Scientist: The target is the plasmid stabilization system protein from Bryobacterales.

Target sequence: MTARFVLTPAAREDVLQIWNYIAEDSVDNADRVLARLYDSFSRLAQNPGIGHHREDLADERHRFWNVYSYVVAYRWDTNPVQIIAIVHGARDLEAFFQRRIGDRLE

Starting nanobody, numbered sequentially: QVQLVESGGGLVQAGDSLRLSCAASGRLEDFLFLGWFRQAPGKERERVASIGTDLDIIDYADSVKGRFTISRDNAKRTLYLQMNTLKPEDTAVYYCAAKRVGSYDYWGQGTQVTVSS

Structure prediction before any mutation:
């Protein structure tokens, strides 16, 4: 029985938007990035503690992991591990995670 | 080892429709992408359409956009290609394929589609 992950509906949309953006230039590169993301999700499912906390972005229930220039946010204390977001690191992460998670506001 | 078996090919006239099926002996979810490829005599094999197994990430070759539709049924372990408004240039052997990462490593034996004018 392999450790499992699940993408939230919002995280699934994040992956689709990333794929579509890259695929405008190269479908092969888009497929490669997708494969690396899914490989990383599997790694997080097997060892949820390898990510780091970002108290500026979310509470302690969330951890963060970098894949290329993307930031993956996940619930590390659930079974299966929940992938919450994938967002490019150059974006305004505080604004993004306030919208996605919300708990950080309090 | 997963086996892929195509069916639904045949001889049709221009303007007709065909639906190809690809039965897998294992779970589709074990791959990241599934695809349909085709090879006409004397030409290189080309990708016709691809679909993600977890996400509905779908890509079509320009020559078939608007005419062909790829789909999958994970419970039935089956990949489909609905081919509408067929043209003589669609004549080829059509292959079902799957990949985990990198290149497509799993292939069916192919099914012949012949479109006459």
């Amino acid at each position: 029985m392999t450790a499992r992950f699940v993408l939230t509906p919002a995280a699934r949309e994040d992956v689709l938007q990333i794929w579509n953006y890259i695929a405008e230039d190269s479908v092969d590169n888009a497929d490669r990035v997708l494969a690396r993301l899914y490989d990383s999700f599997s790694r997080l499912a097997q060892n949820p503690g390898i990510g780091h906390h970002r108290e500026d972005l979310a509470d302690e229930r969330h951890r963060f992991w970098n894949v290329y220039s993307y930031v993956v946010a996940y619930r590390w204390d659930t079974n299966p591990v929940q992938i919450i977001a994938i967002v490019h690191g150059a974006r305004d992460l505080e604004a993004f995670f306030q919208r996605r998670i919300g708990d950080r506001l309090e | 080892q997963v086996q892929l078996v195509e069916s639904g090919g045949g001889l049709v006239q221009a303007g007709d429709s065909l639906r190809l099926s690809c039965a897998a002996s294992g779970r589709l979810e074990d791959f990241l992408f599934l695809g349909w490829f085709r090879q006409a005599p004397g030409k290189e094999r080309e990708r016709v359409a691809s679909i993600g197994t977890d996400l509905d990430i779908i890509d079509y070759a320009d020559s078939v956009k608007g005419r062909f539709t790829i789909s999958r049924d994970n419970a039935k372990r089956t990949l489909y290609l609905q081919m509408n408004t067929l043209k003589p240039e669609d004549t080829a052997v059509y292959y079902c394929a799957a990949k985990r990462v990198g290149s497509y490593d799993y292939w069916g034996q192919g099914t012949q589609v012949t479109v006459s004018s």

All structures and outcomes here are computed predictions, not measurements.

Is the nanobody with L32A, L55R and D56N predicted to be a better binder than the start?

Colleague: No, predicted far worse, so the start remains our reference. In it, L32 in CDR1 rests against target L34, A35 and Y38, L55 in CDR2 meets target R12, V15, L16 and Y38, and D56 grazes target L16. The candidate has no reliable placement. Shrinking one leucine and putting a positive charge near target R12 could both hurt, but their effects can't be separated.

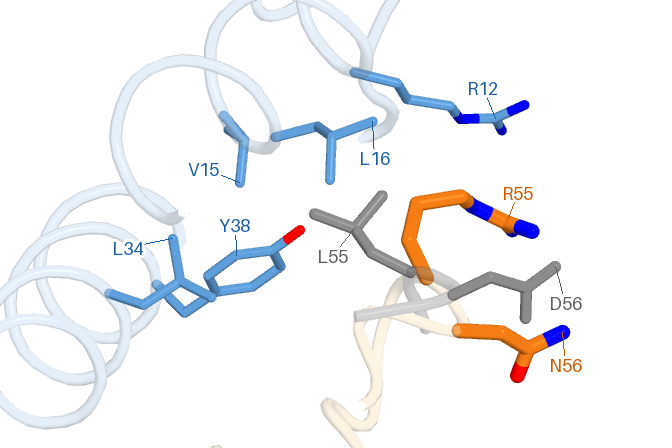
L55R and D56N near target R12, L16 and Y38, with old side chains gray, new ones orange and target residues blue. These views use one predicted model apiece and draw its polar contacts as dashes; the description keeps to bonds found in a majority of the models.

Scientist: Is I57G predicted to strengthen or weaken binding?

Colleague: Predicted to weaken it greatly. This CDR2 isoleucine lies against target L16 and W19, and with glycine the binding arrangement becomes uncertain. Removing the side chain probably uncovers an important hydrophobic patch and may loosen the loop.

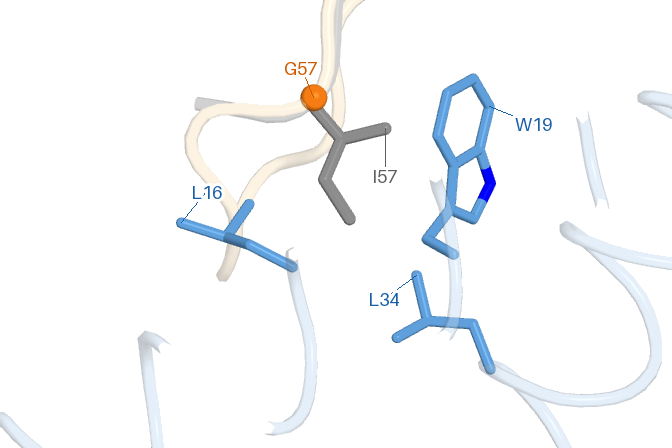
I57G overlaid on the reference pose, beside target L16, W19 and L34.

Scientist: Is the V101N candidate expected to be a poorer binder than the reference?

Colleague: No, it's predicted to be equivalent, and the reference stays. Valine at this CDR3 position only brushes target A35, while asparagine brushes A35 and D39. There seems to be little packing to lose.

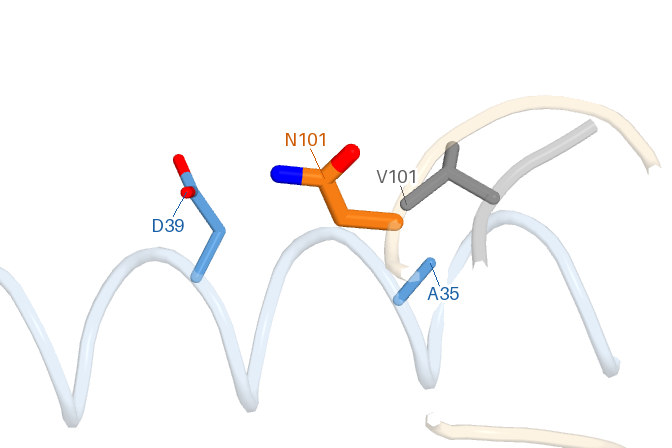
V101N beside target A35 and D39.

Scientist: What do L32V, D56G and K99R do to the strength of the complex?

Colleague: They strengthen it in the prediction, making this the new reference. In CDR3, K99 hardly reaches target D31, whereas arginine forms salt bridges with target D28 and D31 and lies along D31, R32 and A35, despite R32's like charge. Binder V32 keeps target A35 and Y38 but loses L34, and G56 has no consistent contact. The arginine is a plausible contributor, though it isn't tested alone.

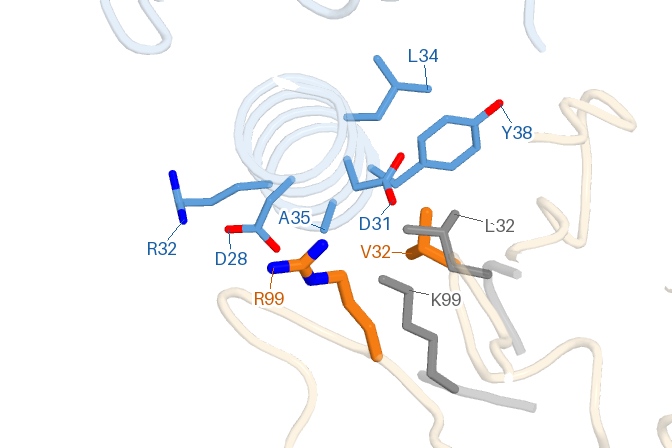
L32V and K99R with target D28, D31, R32, A35 and Y38.

Scientist: Does adding V32M, L55I and I57Y give a better predicted binder?

Colleague: No, a far worse one, with no dependable pose. In the reference, V32 covers target A35 and Y38, L55 covers target R12, V15 and L16, and I57 covers target L16 and W19. The replacements are all largely hydrophobic, which suggests that this surface is selective about shape too.

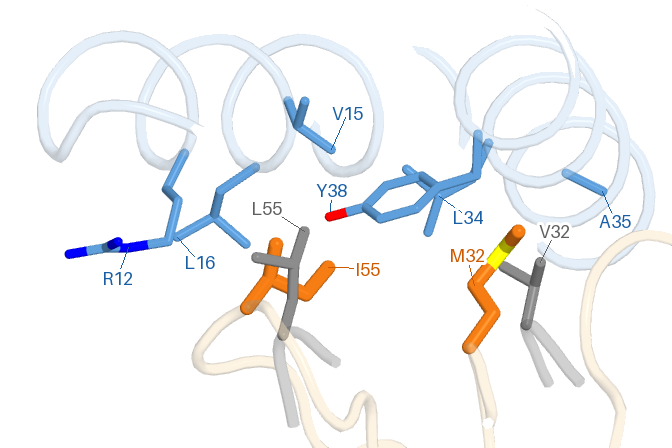
L55I and V32M with target R12, V15, L16, A35 and Y38.

Scientist: Should F33L strengthen or weaken binding?

Colleague: It's predicted to strengthen it, and the edit joins the reference. Both side chains at this CDR1 position contact target D31 and L34. Elsewhere, binder V32 regains target L34, while L55 loses target L16 and R99 loses both salt bridges. The smaller leucine may let CDR1 settle better, but the contacts don't clearly explain the gain.

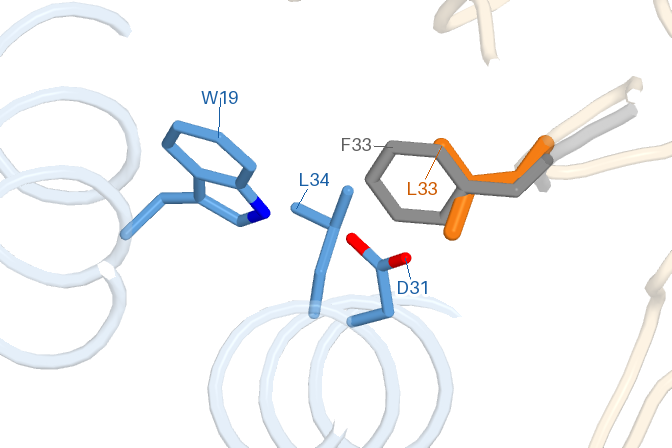
F33L with target W19, D31 and L34.

Scientist: Is the candidate with L55F, I57V and V101R a poorer predicted binder?

Colleague: Yes, much poorer. In the reference, L55 meets target R12 and V15, I57 meets target L16, W19 and L34, and V101 meets target D39. Arginine could in principle pair with that aspartate, but the candidate can't be placed with confidence. Enlarging one CDR2 side chain while shortening another may spoil the fit.

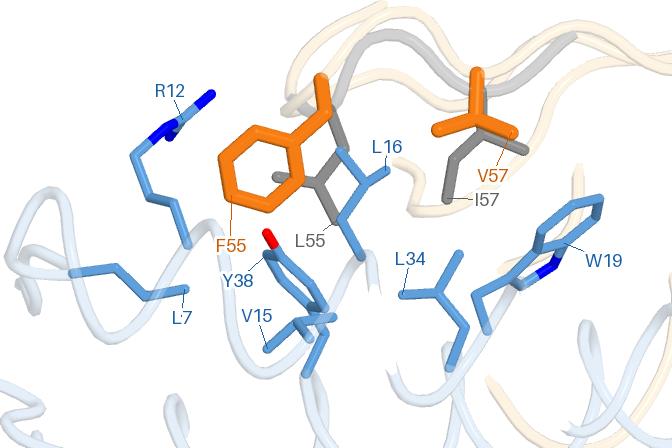
L55F and I57V overlaid on the reference pose, near target R12, V15, L16 and W19.

Scientist: What does V32H do to the complex?

Colleague: It's predicted to weaken it. Valine sits against target L34 and Y38, while histidine keeps Y38 and trades L34 for A35. Binder L55 recovers target L16, but that doesn't compensate. A polar ring probably suits this hydrophobic spot less well than a compact aliphatic group.

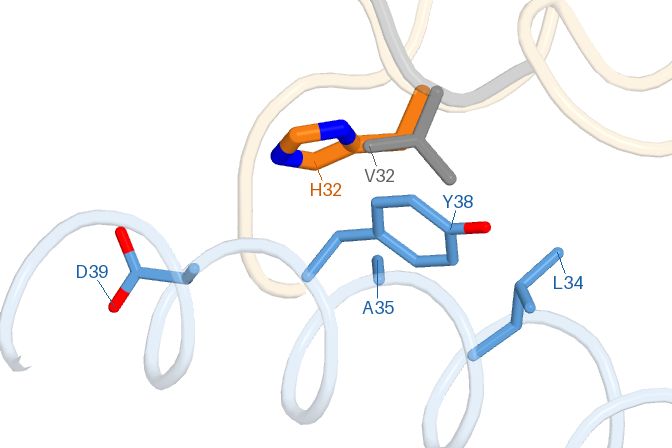
V32H with target L34, A35, Y38 and D39.

Scientist: Are D54F, I57L and R99F predicted to make a better binder?

Colleague: No, far worse, and the pose is unresolved. In the reference, D54 in CDR2 makes a salt bridge and a backbone hydrogen bond with target R12, and both hydrogen bonds to and leans on target Y38. Phenylalanine can't supply that charge or side-chain hydrogen bonding. Changing I57, on the hydrophobic patch, and R99, against target D31, may add to the loss.

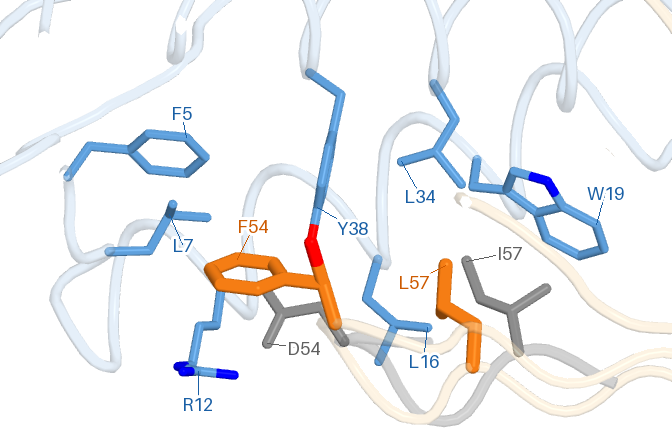
D54F and I57L with target R12, L16, W19 and Y38.

Scientist: Would R27N, S50Y and I57D strengthen or weaken binding?

Colleague: They're predicted to weaken it sharply, leaving no trustworthy pose. R27N in CDR1 removes a positive charge near target R4, which might help in isolation. But S50Y in CDR2 adds a large ring where serine just reaches target D31, and I57D offers a charge to target L16, W19 and L34, where burying it is likely costly.

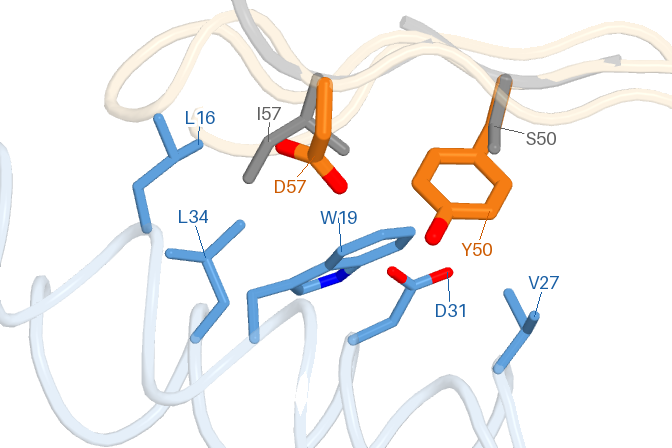
I57D and S50Y overlaid on the reference pose, near target L16, W19, D31 and L34.

Scientist: On the current reference, does V101N make a poorer binder?

Colleague: No, predicted binding is equivalent, so valine stays. It now rests against target D39, while asparagine only skims target A35 and D39. That packing apparently contributes little.

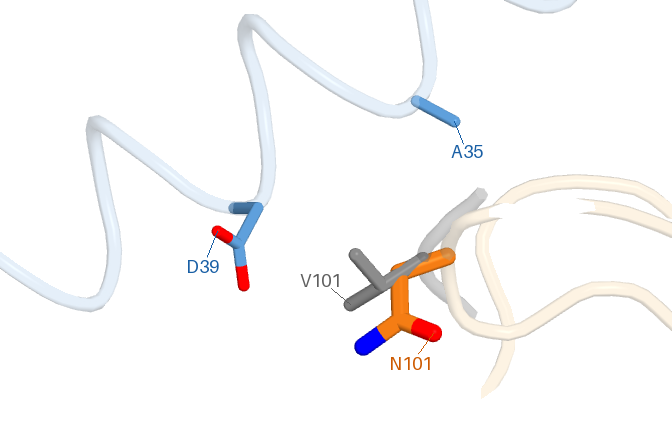
V101N near target A35 and D39.

Scientist: How do G56D, R99T and G102A affect the strength of the complex?

Colleague: They're predicted to strengthen it, and all three carry forward. Binder R99 contacts target D31, whereas T99 sits on target A35, and binder Y104 now touches and hydrogen bonds to D31. The shorter threonine may make room for that tyrosine, though no edit is isolated. The restored D56 grazes target L16, position 102 in CDR3 still grazes target A35, and binder V101 loses its packing with target D39.

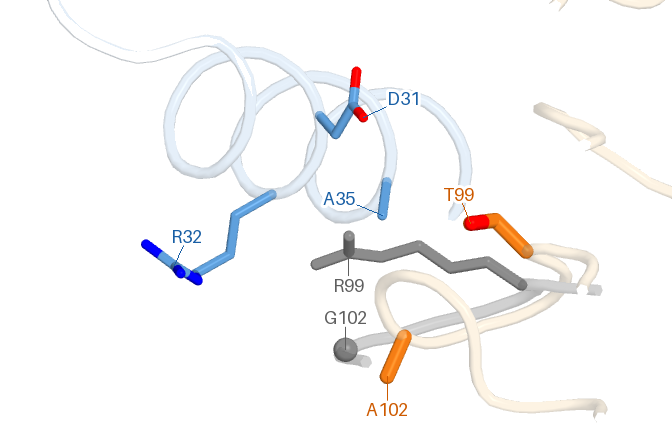
R99T and G102A with target D31, R32 and A35.

Scientist: Is the candidate with V32T, L33V and D54S predicted to bind better?

Colleague: No, far worse. Serine keeps a hydrogen bond to target Y38 but loses the aspartate's links to target R12. Binder V33 no longer reaches target L34, although T32 contacts target L34, A35 and Y38. The nanobody shifts, and its T99 leaves target A35. Lost charge pairing and reduced packing at position 33 are both plausible causes.

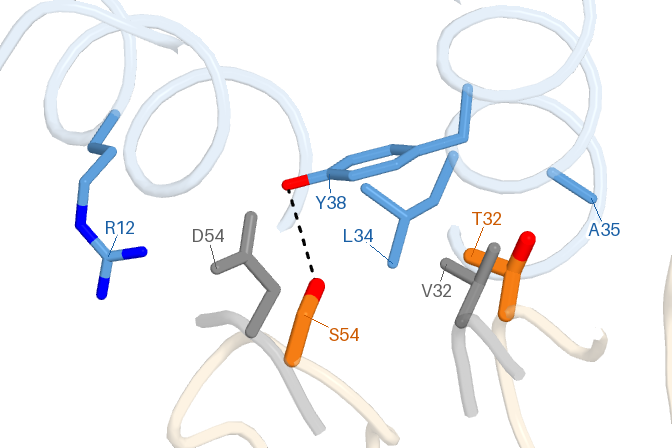
D54S and V32T with target R12, L34, A35 and Y38.

Scientist: Do L55F, D59R and A102G strengthen or weaken predicted binding?

Colleague: They weaken it greatly, though the local contacts hardly show why. F55 keeps the leucine's partners and adds target L34, R59 in CDR2 lies on target W19 and V27 as aspartate does, and G102 makes only glancing contact. The cost may lie elsewhere: despite gains at binder V32 and V101, framework R47 leaves target V27, T99 leaves target A35, and Y104 loses its hydrogen bond to target D31.

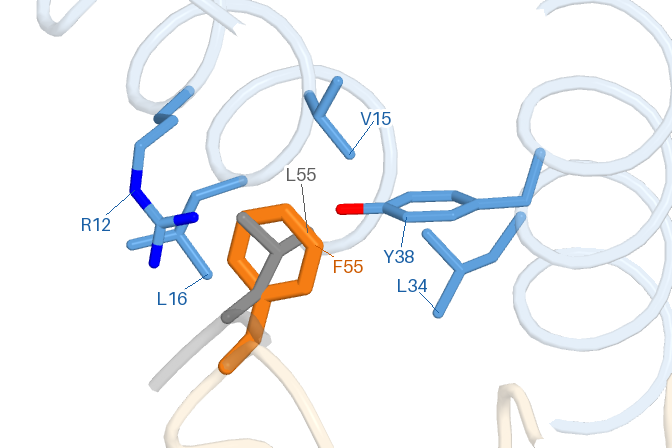
L55F with target R12, V15, L34 and Y38.

Scientist: Is the I57S candidate a poorer binder than the reference?

Colleague: Yes, predicted much poorer. Isoleucine spans target L16 and W19, while the small, polar serine reaches only W19. Together with the glycine result, this single edit suggests that position 57 needs substantial hydrophobic bulk.

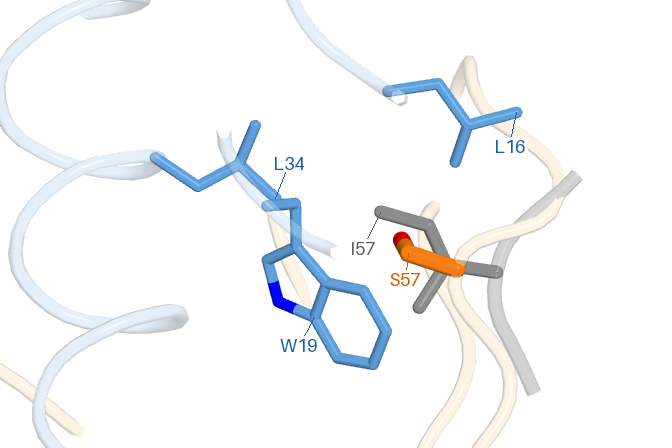
I57S with target L16, W19 and L34.

Scientist: What do V32Y, D54L and A102G do to the complex?

Colleague: They weaken it severely in the prediction. Binder L54 finds target L7, L34, Y38 and F41, but loses the salt bridge to R12 and the hydrogen bond to Y38. Binder Y32 adds target A35, and G102 has no stable partner. The nanobody moves, gaining some contacts while pulling its L33 off target D31 and L34 and its R47 off target V27. The new packing apparently can't replace the original arrangement.

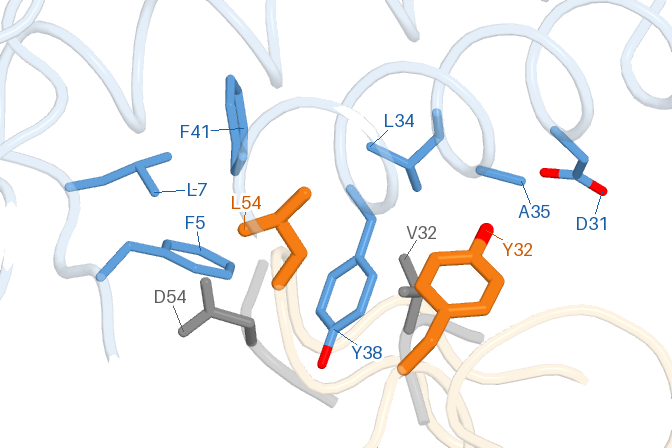
D54L and V32Y with target L7, L34, A35, Y38 and F41.

Scientist: Is a better binder predicted with V32F, G52Y and Y104E?

Colleague: No, a far worse one. F32 adds target A35, and Y52 in CDR2 reaches target W19 and hydrogen bonds to D31, where glycine has no lasting contact. But E104 loses the tyrosine's hold on target D31, perhaps through charge repulsion. The pose changes too, breaking the salt bridge between binder D54 and target R12 and taking binder L55 off that arginine. The added rings may displace the loops.

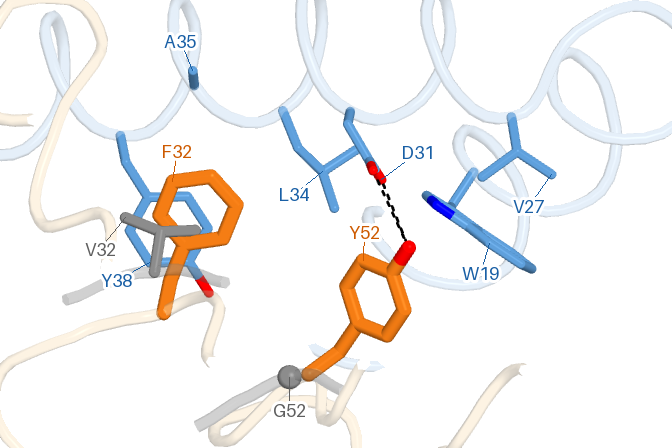
V32F and G52Y with target W19, D31, L34, A35 and Y38.

Scientist: Is L55Y expected to strengthen or weaken binding?

Colleague: Predicted to weaken it. Tyrosine retains target R12, V15 and Y38, adds L16 and hydrogen bonds to Y38. Meanwhile, binder D54 loses both its hydrogen bond and its packing with target Y38. The new ring seems to gain contacts at its neighbour's expense.

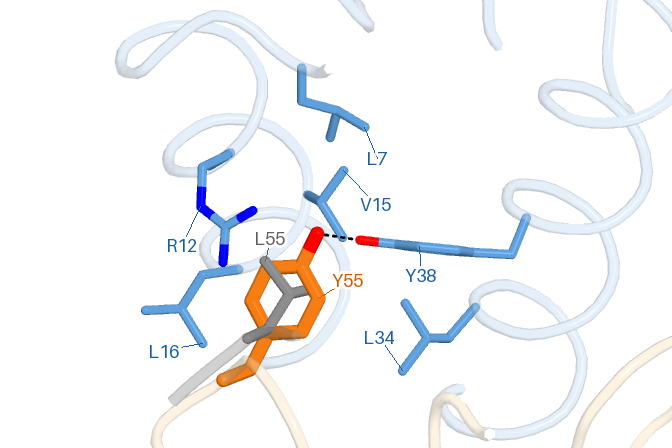
L55Y with target R12, V15, L16 and Y38.

Scientist: Do L55R, V101F and Y104F make a poorer binder?

Colleague: Yes, predicted far poorer, with no reliable structure for the complex. Arginine puts a like charge where leucine meets target R12, V15 and Y38. F101 adds bulk near target A35 and D39, and F104 lacks the hydroxyl that could bond to target D31. Any of these may contribute.

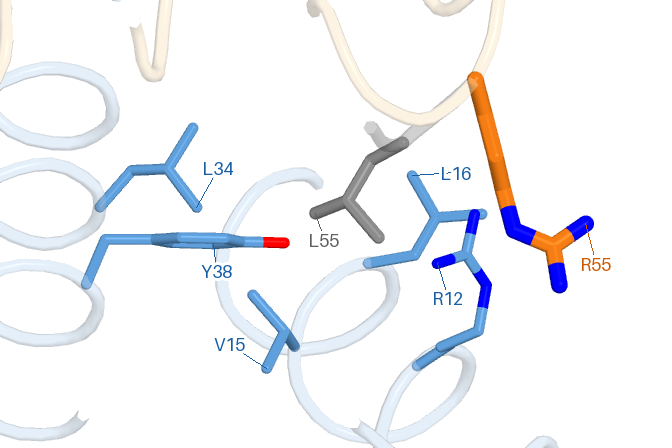
L55R overlaid on the reference pose, near target R12, V15 and Y38.

Scientist: Which design comes out best overall?

Colleague: The one carrying L32V, F33L, K99T and G102A, with position 56 back at aspartate. It has a confidently modelled interface and is predicted to bind far better than the start.

Its sequence is: QVQLVESGGGLVQAGDSLRLSCAASGRLEDFVLLGWFRQAPGKERERVASIGTDLDIIDYADSVKGRFTISRDNAKRTLYLQMNTLKPEDTAVYYCAATRVASYDYWGQGTQVTVSS

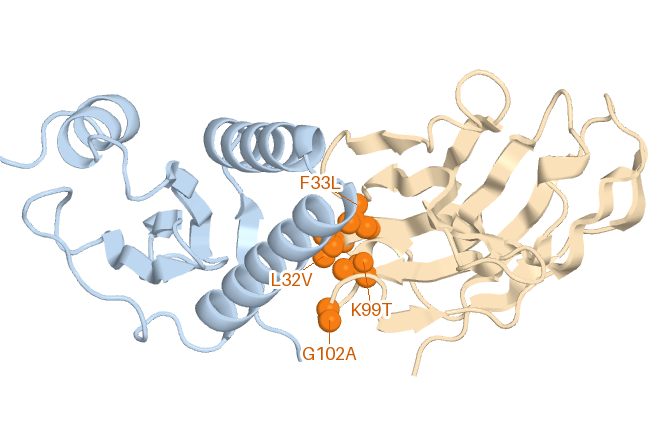
The final complex, with the target pale blue, the binder pale orange and side chains that differ from the start as orange spheres.

Scientist: So what does this target want from a binder?

Colleague: The predictions favor aliphatic side chains fitted to its helical surface. The clearest evidence is for binder I57 against target L16 and W19. Leucine is favored over phenylalanine at binder 33, against target D31 and L34, valine over histidine at 32, against target L34 and Y38, and leucine over tyrosine at 55, against target R12, V15 and Y38.

Around these, they favor binder D54 pairing with target R12 and Y38, and a short T99 on target A35 with binder Y104 bonding to target D31, although that evidence comes from combined edits. Binder R47 and D59 cover target V27, binder S103 meets target R32, and position 101 tolerates valine or asparagine.

They argue against tiny or polar residues at 57, rings at 32 and 55, and, less directly, positive charge at 55 or losing the aspartate at 54. Added contacts are no sign of better predicted binding when they displace the existing ones.